A binder for this site on the large ribosomal subunit protein uL13, from the Parcubacteria group, had to cover a chemically mixed surface. A strand, a helical face and nearby loops placed greasy side chains among polar and positively charged ones, so any burial of hydrocarbon had to be reconciled with groups that need water or a hydrogen-bonding partner.

The target sequence was: MTMARIIHTIDAADKIAGRLASQIAVLLQGKHKPSYQPNIDGGDAVHIENAGKMRFSGKKLEKKVYHRFTGYPGGIRTTRLSELFENRPEHVLRMMVQNMLPKNKLRNGMLKRLSFVKDKK

The starting binder, a 124-residue nanobody, was: QVQLVESGGGLVQAGGSLRLSCAASERIDDDYAVGWFRQAPGKEREFVAAIYLIAGRTDYADSVKGRFTISRDNNKNTISLQMNSLKPEDTAVYYCAALDLTRVRYGRPGYDHWGQGTQVTVSS

Predicted complex (target, then binder):
Amino acid sequence: MTMARIIHTIDAADKIAGRLASQIAVLLQGKHKPSYQPNIDGGDAVHIENAGKMRFSGKKLEKKVYHRFTGYPGGIRTTRLSELFENRPEHVLRMMVQNMLPKNKLRNGMLKRLSFVKDKK
Amino acid sequence: QVQLVESGGGLVQAGGSLRLSCAASERIDDDYAVGWFRQAPGKEREFVAAIYLIAGRTDYADSVKGRFTISRDNNKNTISLQMNSLKPEDTAVYYCAALDLTRVRYGRPGYDHWGQGTQVTVSS
Repeated sequence: MTMARIIHTIDAADKIAGRLASQIAVLLQGKHKPSYQPNIDGGDAVHIENAGKMRFSGKKLEKKVYHRFTGYPGGIRTTRLSELFENRPEHVLRMMVQNMLPKNKLRNGMLKRLSFVKDKK
Repeated sequence: QVQLVESGGGLVQAGGSLRLSCAASERIDDDYAVGWFRQAPGKEREFVAAIYLIAGRTDYADSVKGRFTISRDNNKNTISLQMNSLKPEDTAVYYCAALDLTRVRYGRPGYDHWGQGTQVTVSS
């Protein structure tokens, strides 16, 4: 009945990225709530600390590669997960979560509730 | 597969207190949410309280907010519901339930693991 929006602050250090991303996706969608309805954006907000200290299962960090079409002739780029994680760990987690959310009109609103605590100094 | 056993129910006078416990057969780690639900005769089961173990946040139904407290025991696999200022309207069978946040099914959200329930009766 009540759909209070909660903020979950999660320390990502030593968490397995895939499992963490799944939990974030559930929290953003509100699937943990008894009041969940797929057409209503009743999910929670998630603030992530220490995204750069996540772990990956198996050999994913070494083996996973991302391909991206740039829209220009000859414009396929490949980036290793290891490079992307080293430089942009928050972006890696955001992409993983984005890929786990249903592709519907509510997705962008859900992703806006995923934020990362900025480092000081 | 996690199995849940509730305890602590009973008969209590209005204004009194009870503490319910939910013991899990397996470790309930950060992957889980644990909730309490209740069902009075002739009524639909309703949400009471939940704790989301990944960050320790809690949620309560409006009807129990300020009177009930859900918490995790220091030692482990037990989730408790402290119920204060009990009213006859709180009379119900109380169920503990768990949800694995990493395994939520598409199109069928909700708690997957349920205890058998414990009766709470609040007399006037």

All structures and binding effects described here were computed, and none was measured. Residues are numbered sequentially along each chain, without an antibody numbering scheme.

In the starting model, the binder's CDR1 formed salt bridges with the target's Lys15 and Arg19. CDR2 lay against the strand running from Ile6 to Ile10, CDR3 reached the helix at Gln23 and Val26 and the loop beyond it, and framework residues Phe37 and Phe47 rested on the target's Pro34.

For the V104W variant, in CDR3, the predicted interface bound no differently from the starting design. Valine had touched the target's Val26 and Lys31. Tryptophan instead lay against Ser22 and Met100, hydrogen-bonded to Ser22 and made a backbone hydrogen bond to Lys31. The binder's Gly110 also bonded to the Lys31 backbone, while its Ala55 left the target's His8. Gains and losses apparently balanced, and the starting sequence remained the working design.

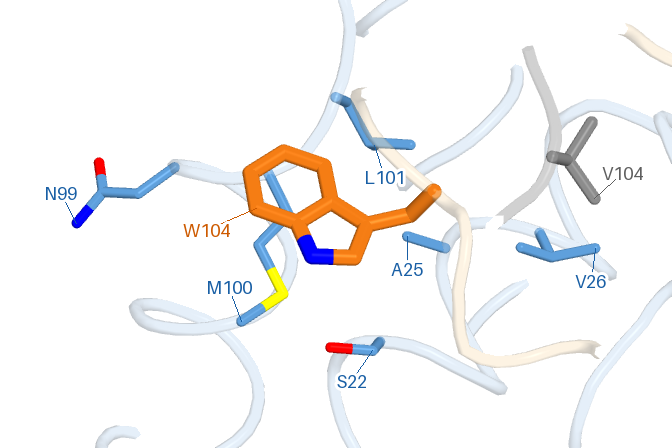
V104W near the target's Ser22, Val26 and Met100, with the old binder laid onto the new pose, the old side chain gray, the new one orange and target residues blue. In every panel, a dashed line is a polar contact in that particular model; the text follows the consensus of the predictions, so the two can differ.

Predicted binding after R57M, in CDR2, was far worse than that of the working design. Arginine had lain along the target's Ile6 and hydrogen-bonded to the backbone of Ile7. Methionine keeps a long hydrocarbon reach but has no side-chain donor, which may explain why the variant could not be placed reliably. Arg57 was kept.

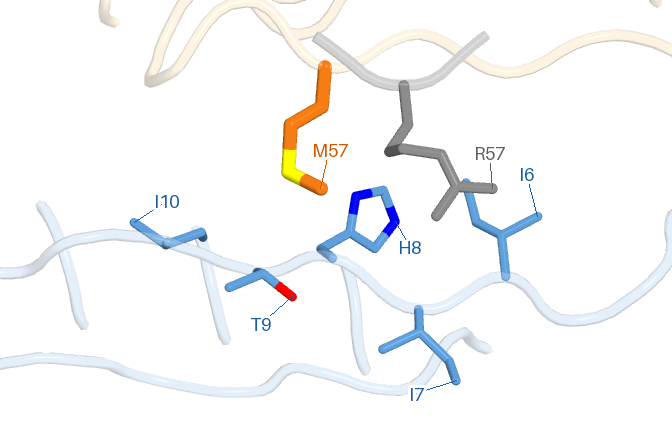
R57M beside the target's strand from Ile6 to Ile10.

The Y52N variant, also in CDR2, was expected to bind far less avidly than the working design. The tyrosine ring had contacted the target's Ile6, His8 and His32, spanning strand and loop. A short amide probably could not fill that space, and no dependable binding mode emerged. Tyr52 stayed.

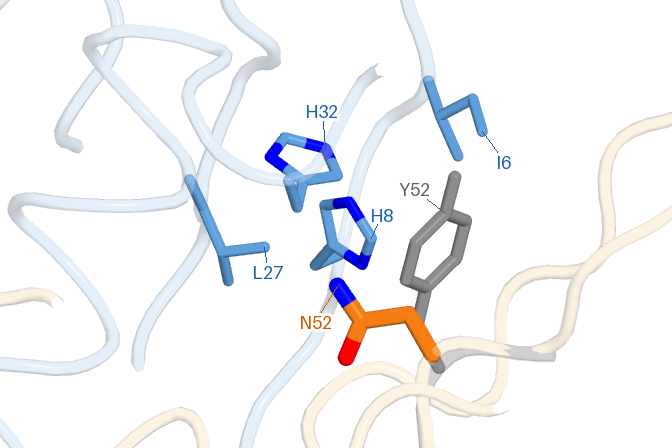
Y52N, laid onto the earlier pose, near the target's Ile6, His8 and His32.

With Y111T, in CDR3, computed binding was far weaker than that of the working design. Tyr111 had only grazed the target's His32, so its contacts did not explain why the variant's pose became uncertain. The ring may have supported the shape of CDR3 itself. The substitution was dropped.

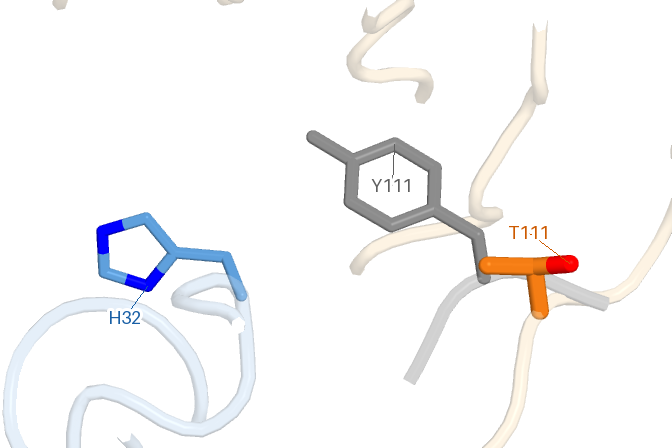
Y111T, laid onto the earlier pose, near the target's His32.

For the V104A variant, the modelled interface bound far better. Alanine kept the contact with the target's Val26 and gave up the one with Lys31. Nearby, the binder's Thr102 gained contact with Arg19 and a backbone hydrogen bond to Ser22, and its Arg105 came against Ser22. A lone methyl group plausibly let CDR3 settle against the helix, whereas tryptophan's new contacts may only have paid for its bulk. This variant became the working design.

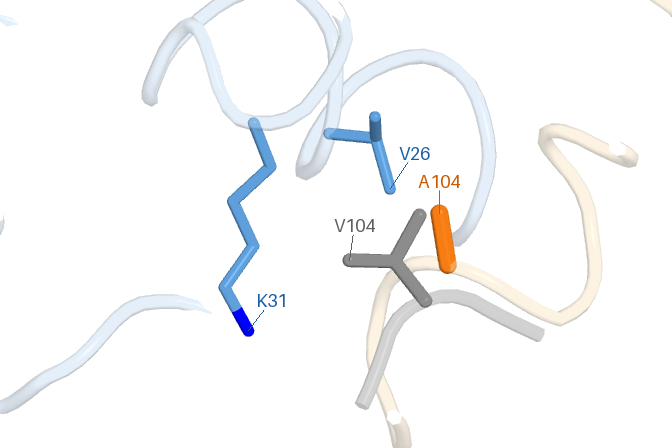
V104A beside the target's Val26 and Lys31.

Predicted binding after the paired CDR3 substitutions L99R and T102S was far worse than that of the working design. Leu99 had rested on the target's His32, while Thr102 had touched Arg19 and Gln23 and bonded to Ser22 through its backbone. The variant had no trustworthy pose. Arginine brought positive charge toward an already basic loop and serine removed a methyl group, but their effects could not be separated. Neither was retained.

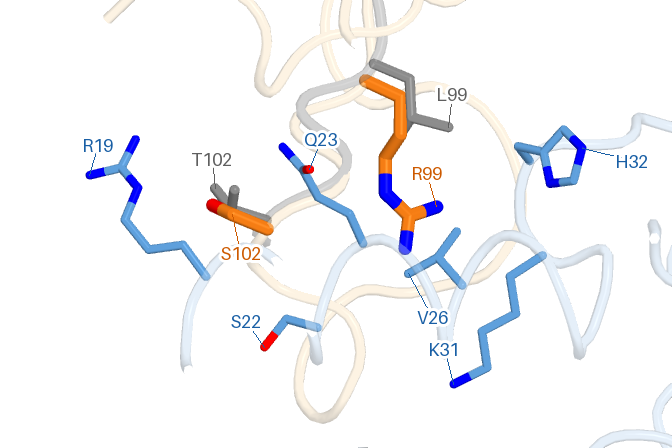
L99R and T102S with the target's Arg19, Ser22, Gln23 and His32.

The I54F variant, in CDR2, was expected to bind far less avidly than the working design. Isoleucine had fitted between the target's strand and helix, against Ile10 and Gln23. A rigid, flat ring was probably too large for that space, although the placement was too uncertain to show a specific clash. Ile54 was kept.

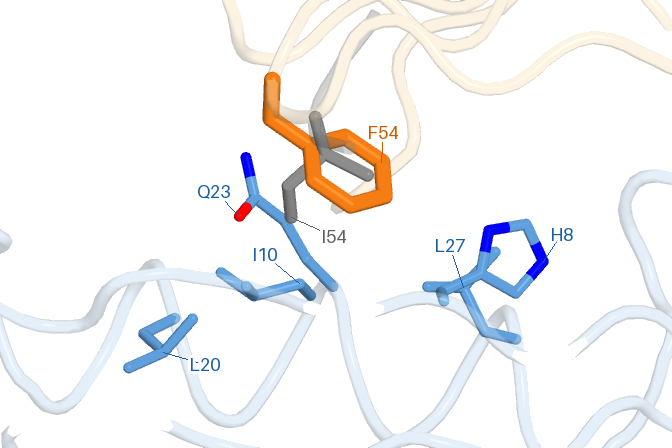
I54F near the target's Ile10, Gln23 and Leu27.

With L101I and A104V together in CDR3, computed binding was far weaker than that of the working design. Isoleucine kept leucine's contact with the target's Gln23 and added Val26. The restored valine touched Lys31 again, as did the binder's Pro109, but the backbone hydrogen bond from Thr102 to the target's Ser22 disappeared. Added contacts therefore did not guarantee a better result. Undoing V104A could account for the decline, leaving the effect of L101I unknown, and the pair was set aside.

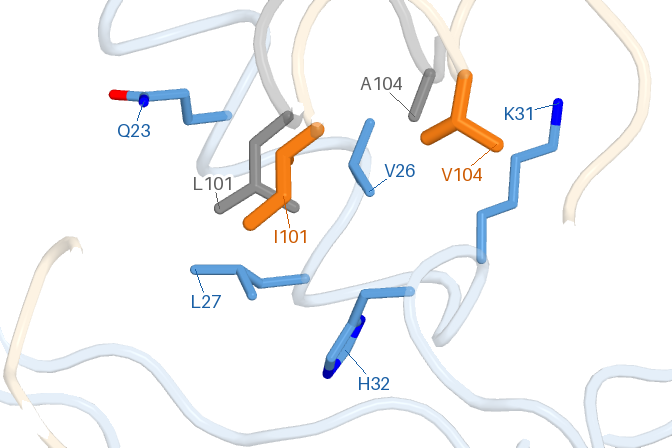
L101I and A104V beside the target's Gln23, Val26 and Lys31.

For the variant combining D31Y in CDR1 with G110L in CDR3, the predicted interface bound worse. Asp31 had formed a salt bridge with the target's Arg19 and a hydrogen bond to Gln23. Tyrosine lay against both and bonded to the Ile16 backbone, while Leu110 found no lasting partner where glycine had brushed Lys31. The binder's Asp29 took over the Arg19 salt bridge, Asp30 made a backbone bond to Gln23, and Ile54 reached Lys15. However, Thr102, Ala104 and Arg105 lost their packing against the target's Gln23, Val26 and Ser22, respectively. Loosening CDR3 from the helix seemed to outweigh the gains, whichever substitution caused it, and neither was kept.

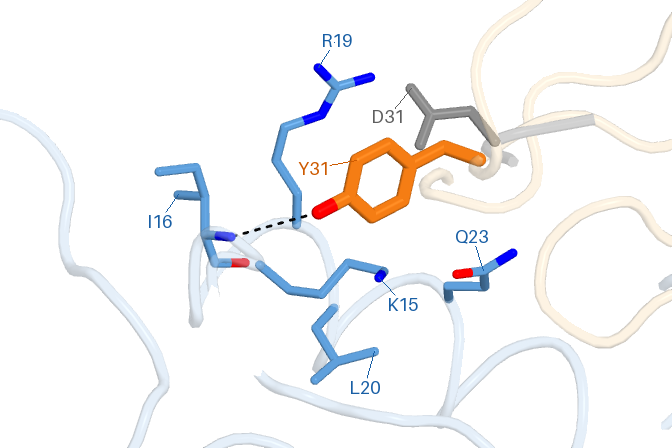
D31Y near the target's Ile16, Arg19 and Gln23.

Modelled binding after I54L was worse than that of the working design. Leucine preserved the contacts with the target's Ile10 and Gln23 and added Lys15, so the contacts alone did not explain the decline. Together with the phenylalanine result, it suggested a space sensitive to shape, best matched by isoleucine's branching close to the backbone. Isoleucine remained.

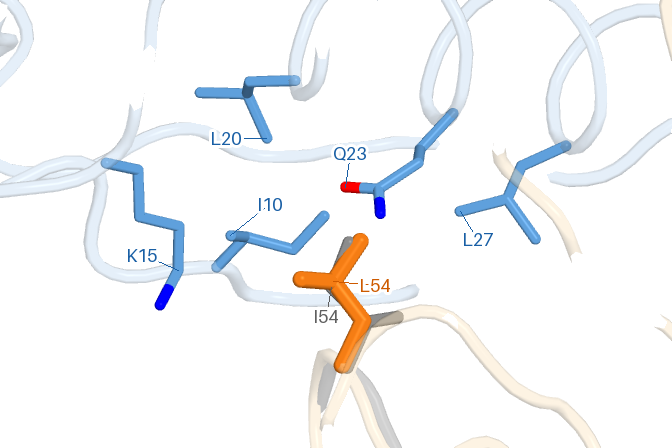
I54L beside the target's Ile10, Lys15 and Gln23.

The variant pairing Y52N with D59F in CDR2 was expected to bind far less avidly than the working design. Both original residues had touched the target's Ile6, with Tyr52 also covering His8 and His32. No reliable pose was found. Y52N had already been damaging alone, so this showed only that phenylalanine at 59 did not rescue it. Both were discarded.

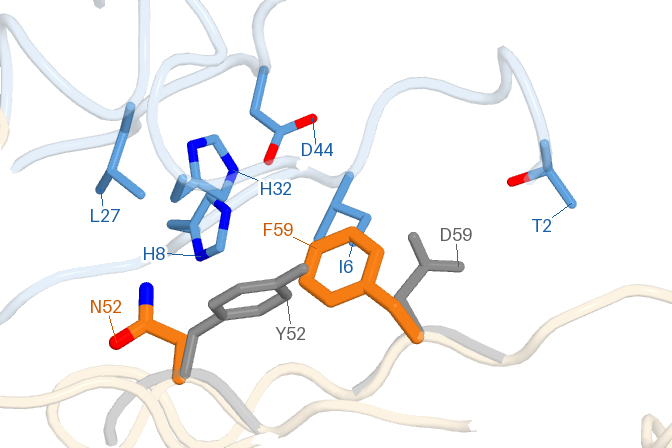
Y52N and D59F, laid onto the earlier pose, near the target's Ile6, His8 and His32.

With Y52K and I54L, computed binding was far weaker than that of the working design, and the binder's position was again unresolved. Flexible, charged lysine replaced the ring that had covered the target's Ile6, His8 and His32, while leucine altered the fit against Ile10 and Gln23. I54L alone had cost less, which suggested that losing the ring added to the damage. The working design was unchanged.

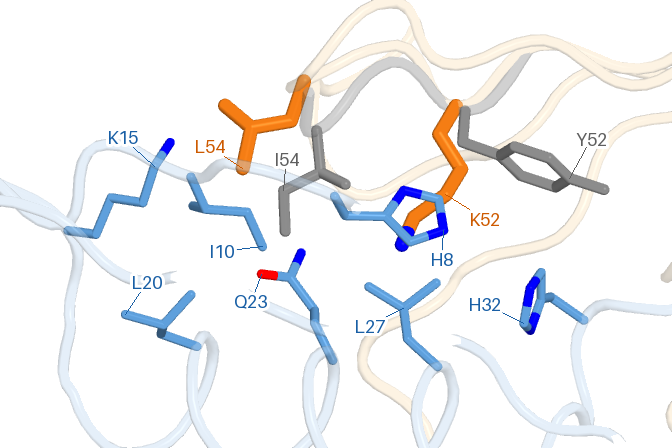
Y52K and I54L, laid onto the earlier pose, near the target's His8, Ile10, Gln23 and His32.

For the variant with D31E and Y111S, the predicted interface bound far worse, with no credible pose. Glutamate preserved the charge but lengthened the side chain that had engaged the target's Arg19 and Gln23. Serine removed the ring near His32. The loss resembled that with Y111T, but glutamate's share could not be determined. Neither substitution was adopted.

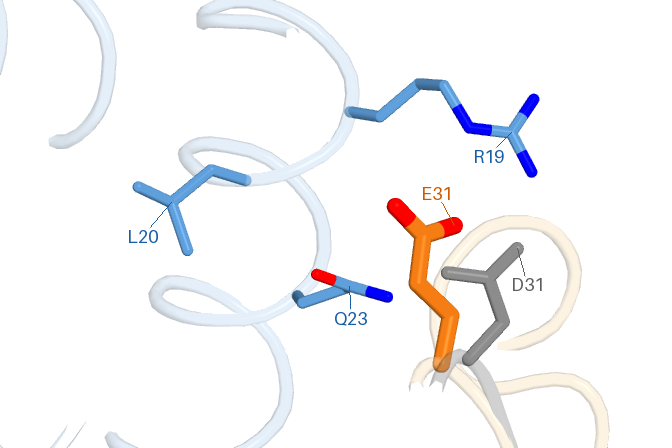
D31E, laid onto the earlier pose, near the target's Arg19 and Gln23.

Predicted binding after R105Y, in CDR3, was better than that of the working design. Tyrosine kept arginine's contacts with the target's Ser22 and Met100 and its backbone hydrogen bond to Lys31, while adding contact with Ala25 and a hydrogen bond to the Met100 backbone. The binder's Ala104 gained a backbone bond to Lys31, and Thr102 exchanged its Ser22 bond and Gln23 packing for a hydrogen bond to Gln23. A neutral ring with a hydroxyl at its tip seemed to suit this partly nonpolar patch. The variant became the working design.

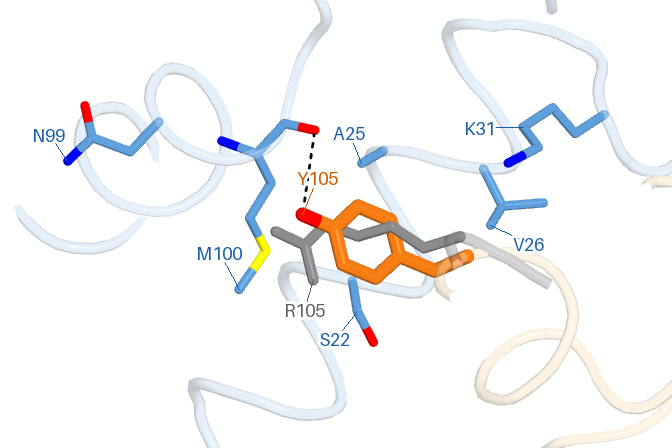
R105Y beside the target's Ser22, Ala25, Lys31 and Met100.

The variant combining D31N and T102I was expected to bind more avidly than the working design. Asparagine kept the hydrogen bond to the target's Gln23 but gave up the Arg19 salt bridge. Isoleucine traded threonine's hydrogen bond to Gln23 for packing and still touched Arg19, while the binder's Tyr105 gained contact with Val26. Covering the hydrocarbon stems of these polar target residues may have been worth more than the lost bonds, although neither substitution was tested alone. Both were carried forward.

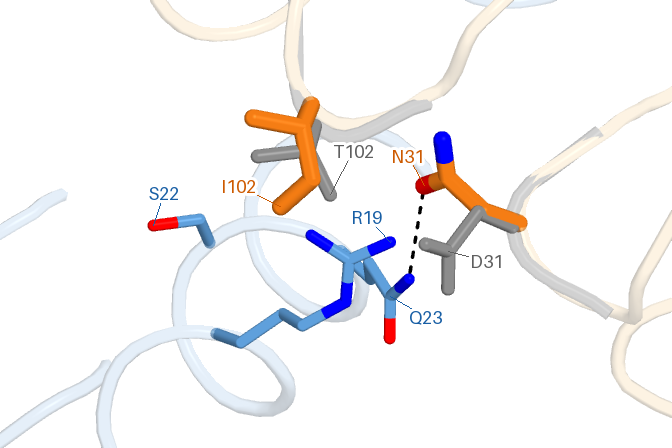
D31N and T102I with the target's Arg19, Ser22 and Gln23.

That variant was the best overall. It carried D31N, T102I, V104A and R105Y, had a confidently modelled interface and was predicted to bind far better than the starting design.

Its sequence was: QVQLVESGGGLVQAGGSLRLSCAASERIDDNYAVGWFRQAPGKEREFVAAIYLIAGRTDYADSVKGRFTISRDNNKNTISLQMNSLKPEDTAVYYCAALDLIRAYYGRPGYDHWGQGTQVTVSS

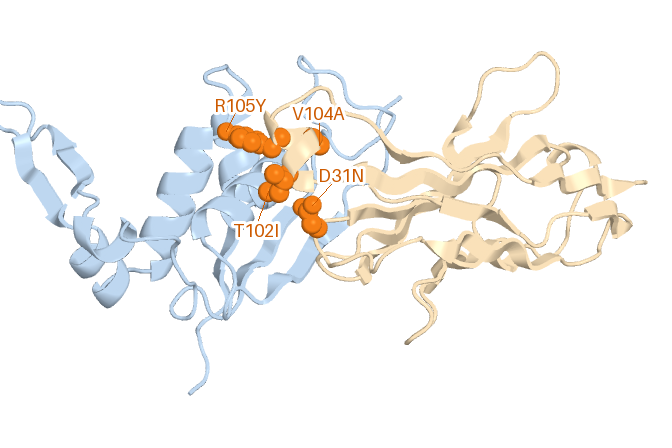
The final complex, with the target pale blue, the binder pale orange and side chains that differ from the start shown as orange spheres.

Along the target's strand, the predictions favored keeping the binder's CDR2 intact: a tyrosine ring at 52 over Ile6, His8 and His32, isoleucine at 54 against Ile10, Gln23 and Leu27, and arginine at 57 donating to the Ile7 backbone. On the helix, they favored a small alanine at 104 against Val26 and tyrosine at 105 across Ser22, Ala25 and Met100, with both backbones bonded to Lys31. Asn31 and Ile102 were favored as a pair around Gln23, and the Arg19 salt bridge was dispensable in that setting. The binder's Asp30 on Lys15, Leu99 on His32, and Phe37 and Phe47 on Pro34 persisted, though none was tested singly. The predictions argued against removing the rings at 52 or 111, losing the donor at 57, reshaping or enlarging 54, and restoring valine at 104.